The target was 8-oxo-dGTP diphosphatase from Legionella: MKVAVAVITDARQRILITQRSQKTTHAGYWEFPGGKLEAGEEATLALIREIEEEVGLEVLHYTFLGEVNHTYSQHRVSLLIYHVDKFSGEAYPREGQMDLRWVDANSLQQFAFPAANLEIIKLLKKQHIIYR

The starting nanobody, numbered sequentially along its chain: QVQLVESGGGLVQAGGSLRLSCAASGSVSSIIIMGWYRQAPGKERELVAAITRRGVTFYADSVKGRFTISRDNAKNTVYLQMNSLKPEDTAVYYCNFDILRRSGGRRSSRKYWGKGTPVTVSS

Predicted starting complex, target first:
Amino acid sequence: MKVAVAVITDARQRILITQRSQKTTHAGYWEFPGGKLEAGEEATLALIREIEEEVGLEVLHYTFLGEVNHTYSQHRVSLLIYHVDKFSGEAYPREGQMDLRWVDANSLQQFAFPAANLEIIKLLKKQHIIYR
Amino acid sequence: QVQLVESGGGLVQAGGSLRLSCAASGSVSSIIIMGWYRQAPGKERELVAAITRRGVTFYADSVKGRFTISRDNAKNTVYLQMNSLKPEDTAVYYCNFDILRRSGGRRSSRKYWGKGTPVTVSS
Repeated sequence: MKVAVAVITDARQRILITQRSQKTTHAGYWEFPGGKLEAGEEATLALIREIEEEVGLEVLHYTFLGEVNHTYSQHRVSLLIYHVDKFSGEAYPREGQMDLRWVDANSLQQFAFPAANLEIIKLLKKQHIIYR
Repeated sequence: QVQLVESGGGLVQAGGSLRLSCAASGSVSSIIIMGWYRQAPGKERELVAAITRRGVTFYADSVKGRFTISRDNAKNTVYLQMNSLKPEDTAVYYCNFDILRRSGGRRSSRKYWGKGTPVTVSS
């Protein structure tokens, strides 16, 4: 299963995170916006679709950062990570997220993330998107 | 209720040009992505080009510099200008729209596909 994930930064270098709804696994945990690729869907088009669906932003510029592979109990997930540094619109929760925040990179450790998302934070350090 | 109608396909000599168009009929609120895919016999369907609401474009490497995608928001129509056509461009071309829909107080997108328009490029 492939998932497109967006690390969205604003002009102040803050990172957008959303809080998972109570109706999902890891309810109340935080995550980067994203979603599953549909059959035959290009990852970048999935990225754009999911960001508009979830937080209402229109992507203007992105770069691929890397892939994170994670194994849950009986299935494997491939996270395709993109840095989005230009967009249009104002972010808000559109898919029932409990909360949405722009956070400084140094504050990411204050939030509870699922294990796969912690790997994304490691990737961000490697790619110099956030302080090490 | 949304139907996509392609036009502009046909037979053309190598080096020639064609312009495909695809329009959505029915009541359409918000089209996130308009795109063109193609499928040659015995091959999987592949992305050719796509364009977002804000004009960000995507092209397959095999068509960059030869094909240009554009959209007309007033007509809910996407175009594909195909120049310098090669025999390997021979395929059925499908348009695809991602349309934002509201369902139960949430917004989600749904993909709509045209029936396809054949393009044959002879050598």

All structures and binding effects described here were computed rather than measured.

## Variant 1: Ile33Phe/Phe58Tyr

Compared with the starting design, our first reference, Ile33Phe/Phe58Tyr showed a large loss of predicted affinity. The binder's Ile33 (CDR1) had rested against target Leu45 and Ile48, and its Phe58 (CDR2) against those two plus Thr44 and Tyr62. The variant could not be placed reliably. Two larger side chains may have crowded this hydrophobic patch, though neither could be blamed individually.

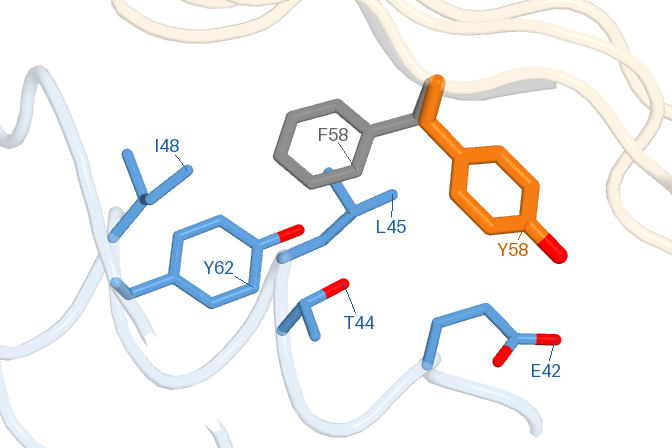
Phe58Tyr overlaid on the reference pose near target Thr44, Leu45, Ile48 and Tyr62, with the old side chain gray, the new orange and target residues blue. Each close-up shows one of several predicted models, with close polar atoms joined by dashes; the description keeps to bonds found in a majority of the models.

## Variant 2: Lys111Arg

The computed effect of Lys111Arg was strongly unfavorable. In CDR3, Lys111 had formed a salt bridge with target Glu41 and touched Glu38, close to the like-charged Arg49. Arginine kept the charge but gave no trustworthy pose, perhaps because its broader guanidinium group fitted poorly there.

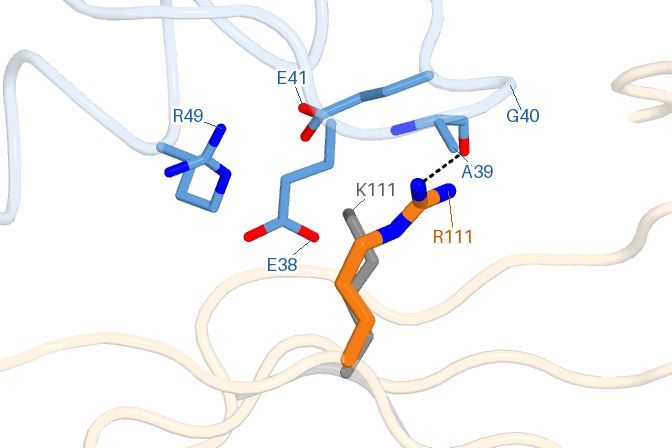
Lys111Arg near target Glu38, Glu41 and Arg49.

## Variant 3: Phe58Tyr

Per the model, Phe58Tyr alone probably impaired recognition severely, again leaving the binding mode unresolved. One added hydroxyl was therefore enough. I suspect the surface around target Leu45 and Ile48 offered it too little room or no hydrogen-bonding partner.

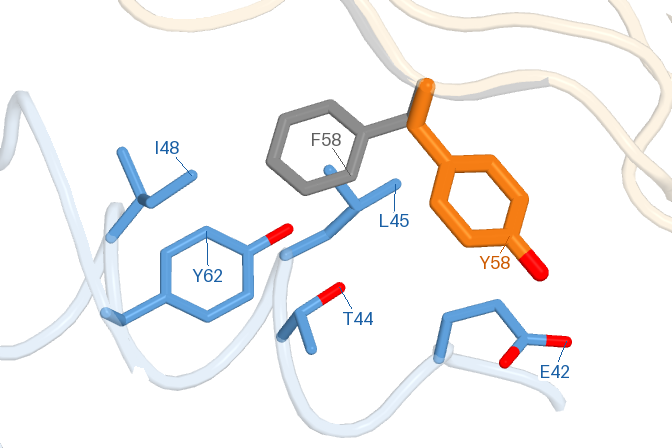
Phe58Tyr near target Thr44, Leu45, Ile48 and Tyr62.

## Variant 4: Gly104Ser/Ser108Gly

The binder carrying Gly104Ser/Ser108Gly gained predicted affinity and became the reference. Both substitutions lay in CDR3, where position 104 made no lasting contact before or after. Ser108 had only grazed target Glu53, whereas Gly108 formed a backbone hydrogen bond with Glu95, and binder Leu100 now reached target Arg94. Glycine's flexibility may have let the loop settle, but the substitutions were not tested separately.

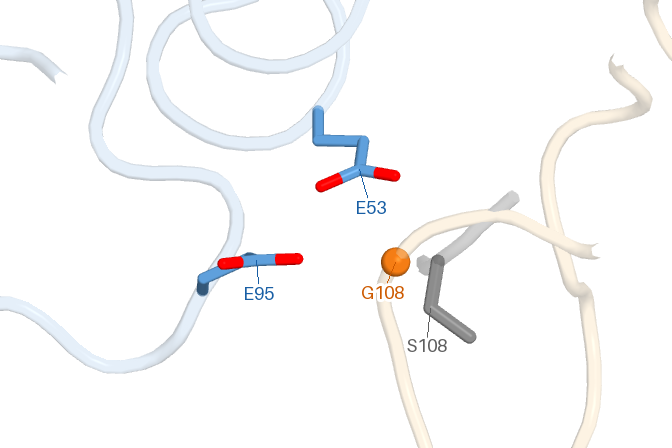
Ser108Gly with target Glu53 and Glu95.

## Variant 5: Ala50Asp

Ala50Asp was predicted to be highly unfavorable. The methyl group of Ala50, in CDR2, had sat against target Leu45, and with aspartate no reliable complex emerged. Burying a larger, charged group against a leucine would be expected to cost both space and hydration.

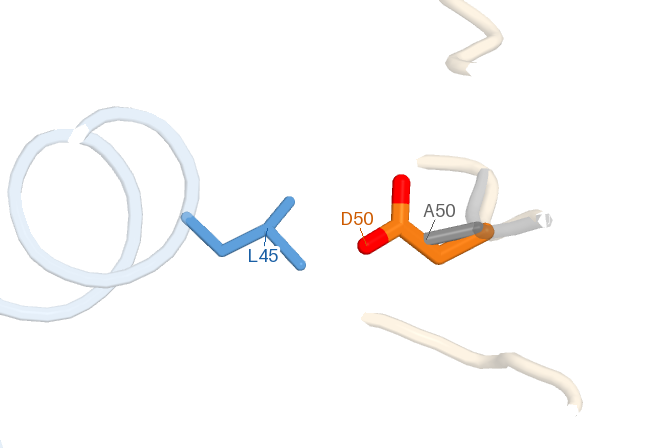
Ala50Asp superimposed on the reference pose beside target Leu45.

## Variant 6: Val56Leu

In the model, Val56Leu probably enhanced recognition, and it was carried forward. Val56 in CDR2 had touched only Leu60 on a target strand, while leucine also reached Val59. The extra carbon seemingly covered more nonpolar surface without crowding it.

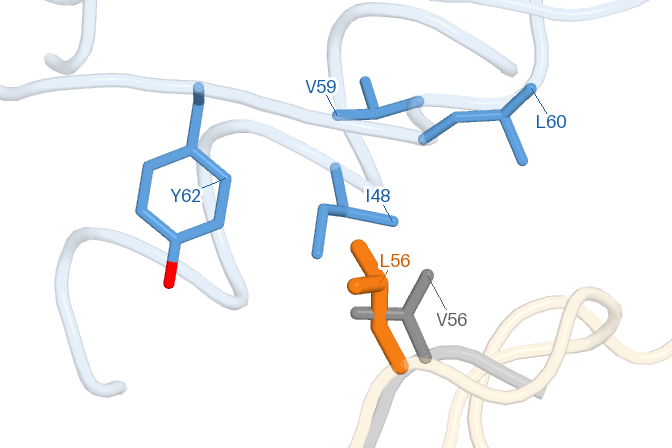
Val56Leu among target Ile48, Val59, Leu60 and Tyr62.

## Variant 7: Ser109His

Against the new reference, Ser109His showed essentially no change in predicted affinity and was not kept. Histidine preserved this CDR3 serine's hydrogen bonds to target Glu53, added one to Glu38 and leaned on Arg49. Binder Lys111, however, lost its packing against Glu38, which may have offset the additions.

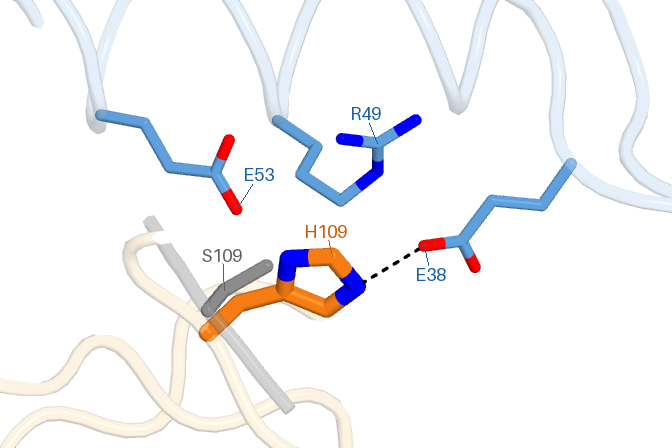
Ser109His with target Glu38, Arg49 and Glu53.

## Variant 8: Asp98Gly/Leu100Phe

The calculated effect of Asp98Gly/Leu100Phe, both in CDR3, was markedly unfavorable. Glycine removed a negative charge near target Glu41 but made no steady contact, while Phe100 lay against Arg94 as well as Glu53. Binder Arg101 lost a backbone hydrogen bond to target Arg94, and Lys111 stopped packing on Glu38. Either substitution could have unsettled the loop.

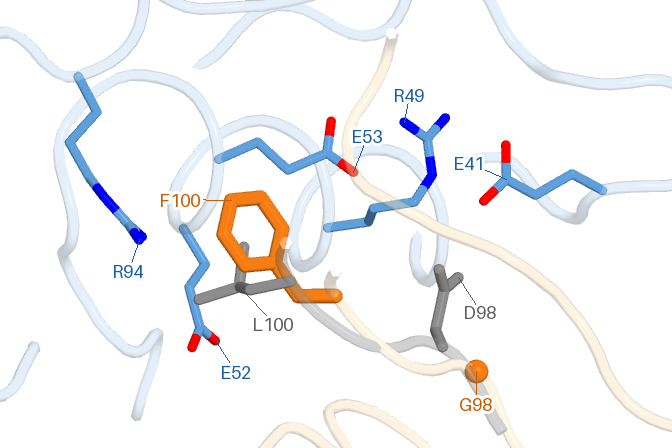
Asp98Gly/Leu100Phe near target Glu41, Glu53 and Arg94.

## Variant 9: Arg53Leu

According to the model, Arg53Leu probably weakened recognition greatly. Arg53 in CDR2 had formed salt bridges with target Glu52 and Glu58, whereas leucine merely brushed Glu58. In CDR3, Leu100 also lost target Glu53, and Arg101 its bond to Arg94, so the damage may have extended beyond the missing charge.

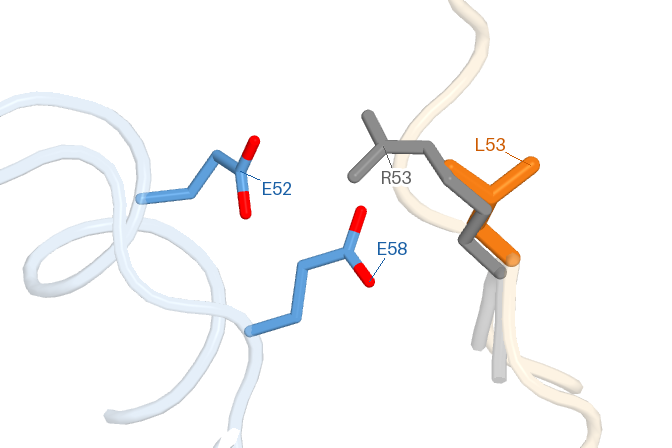
Arg53Leu with target Glu52 and Glu58.

## Variant 10: Ala50Leu

The binder carrying Ala50Leu showed a steep drop in predicted affinity and had no well-defined pose. Leucine should have suited target Leu45 chemically. Since both it and aspartate fared badly, the likeliest shared problem was size, with little room here beyond a methyl group.

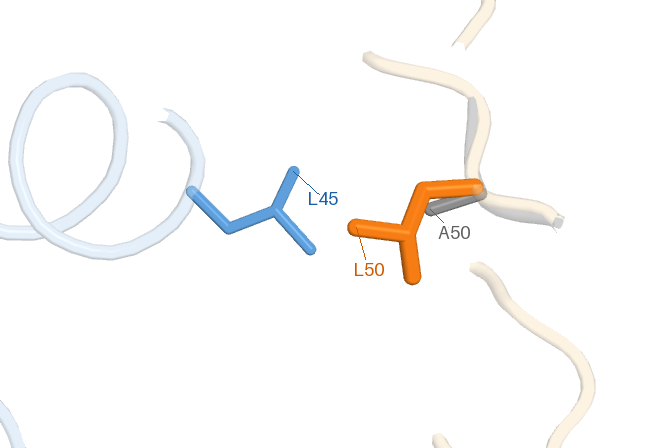
Ala50Leu overlaid on the reference pose beside target Leu45.

## Variant 11: Arg53Tyr/Arg54Leu

The predicted effect of Arg53Tyr/Arg54Leu was roughly neutral, so the reference stood. Tyr53 lost both salt bridges and scarcely met target Glu58. Leu54 still lay against Glu58 and Leu60, but lacked arginine's salt bridge to Glu58 and hydrogen bond to Ser88. These CDR2 charges were thus dispensable in this combination, and the contacts did not explain the contrast with Arg53Leu.

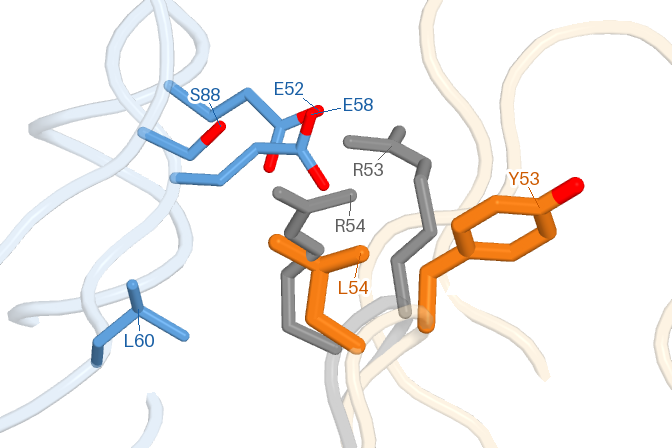
Arg53Tyr/Arg54Leu with target Glu52, Glu58, Leu60 and Ser88.

## Variant 12: Ile32Arg

As modelled, Ile32Arg probably impaired recognition badly. Ile32 in CDR1 had rested on target Glu52, and arginine added salt bridges to Glu52 and Glu53 while pressing against the like-charged Arg49. Meanwhile, binder Leu100 lost target Glu53, and Arg101 its bond to Arg94. The new salt bridges apparently came at the expense of CDR3.

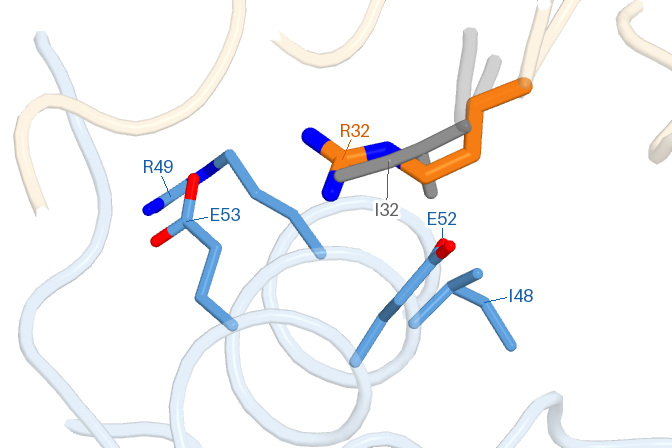
Ile32Arg with target Arg49, Glu52 and Glu53.

## Variant 13: Leu56Tyr

Relative to the reference, Leu56Tyr showed a large loss of computed affinity. The ring met target Tyr62 but gave up Val59 and Leu60. Binder Arg54 also left Leu60, and Arg101 lost its bond to Arg94. Tyrosine was probably too bulky to sit where leucine had.

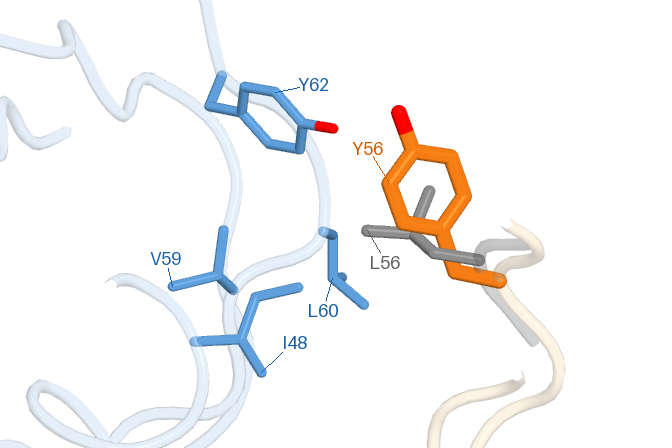
Leu56Tyr among target Val59, Leu60 and Tyr62.

## Variant 14: Arg101Lys

Arg101Lys had a negligible predicted effect and was not retained. This CDR3 position hydrogen-bonded to target Arg94 through the backbone in both designs, which plausibly made the exchange of basic side chains unimportant.

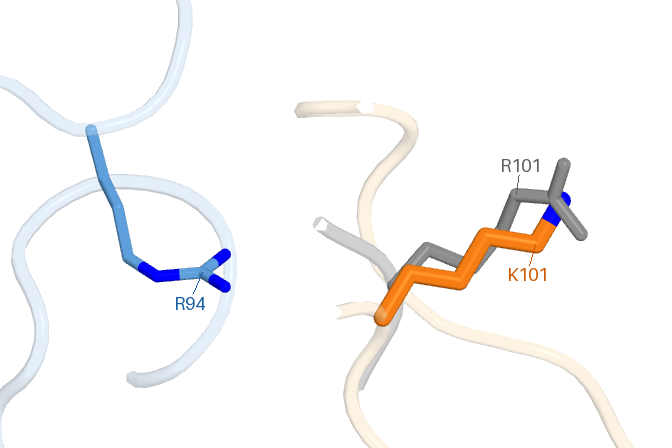
Arg101Lys beside target Arg94.

## Variant 15: Arg54Ala/Asp98Val

Per the model, Arg54Ala/Asp98Val probably strengthened recognition, and it became the reference. Ala54 gave up the salt bridge to target Glu58 and the contacts with Leu60 and Ser88, but gained a backbone hydrogen bond to Glu58. Val98 removed the negative charge near Glu41 and, unlike the earlier glycine, packed against Arg49. These changes apparently outweighed the loss of packing by binder Phe58 on Ile48 and Lys111 on Glu38, though credit could not be divided between the substitutions.

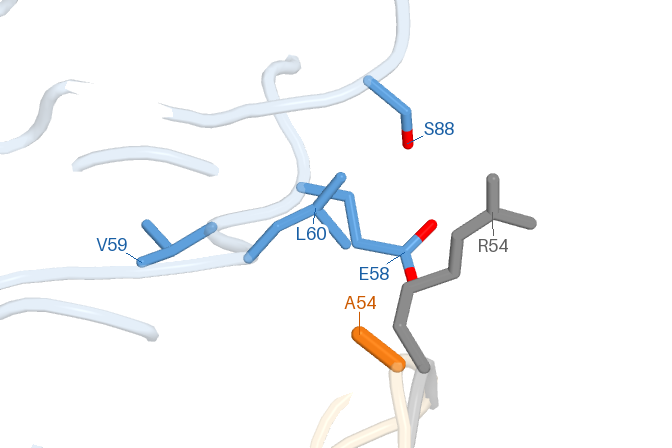
Arg54Ala with target Glu58, Leu60 and Ser88.

## Variant 16: Arg107Pro

The binder carrying Arg107Pro showed about the same predicted affinity, and the reference was unchanged. Arg107 in CDR3 had only skimmed target Glu95, while proline settled against it. That modest contact seemed to matter little.

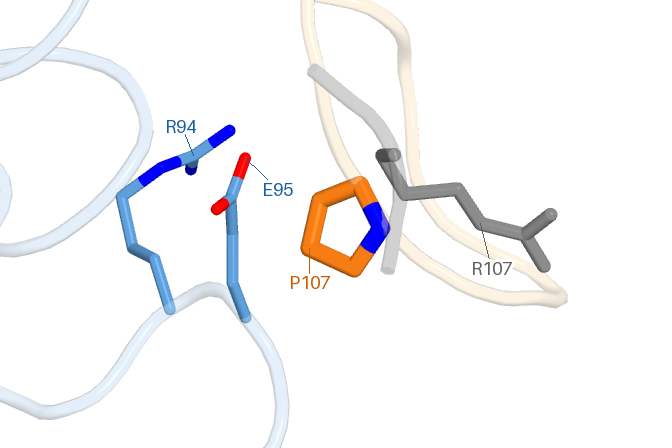
Arg107Pro near target Arg94 and Glu95.

## What the predictions favored

The best design overall was variant 15, carrying Arg54Ala/Val56Leu/Asp98Val/Gly104Ser/Ser108Gly. It had a confidently modelled interface and was predicted to bind far better than the starting nanobody.

Its sequence was: QVQLVESGGGLVQAGGSLRLSCAASGSVSSIIIMGWYRQAPGKERELVAAITRAGLTFYADSVKGRFTISRDNAKNTVYLQMNSLKPEDTAVYYCNFVILRRSSGRRGSRKYWGKGTPVTVSS

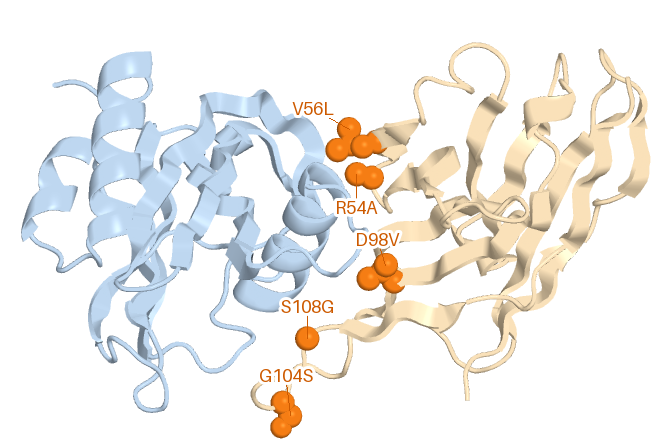
The final complex, with the target pale blue, the binder pale orange and side chains differing from the start as orange spheres.

The predictions favored a close nonpolar fit over target Leu45 and Ile48, supplied by binder Ile33, Leu47, Ala50, Thr52 and Phe58. Position 50 did best small, and 58 without a hydroxyl. Against target Val59 and Leu60, binder position 56 preferred leucine to valine or tyrosine.

Around that core, the preferred design paired binder Arg53 with target Glu52 and Glu58, and Lys111 with Glu38 and Glu41. Alanine at 54 and valine at 98 were favored as a pair. CDR3 made backbone hydrogen bonds from Arg101 to target Arg94, Gly108 to Glu95 and Ser109 to Glu53, and tolerated the substitutions tried at 101, 107 and 109.

The changes to avoid, by these predictions, were extra bulk or polarity in the core, arginine at 32 or 111, leucine alone at 53, and anything that loosened CDR3 from target Arg94, even when it brought new salt bridges.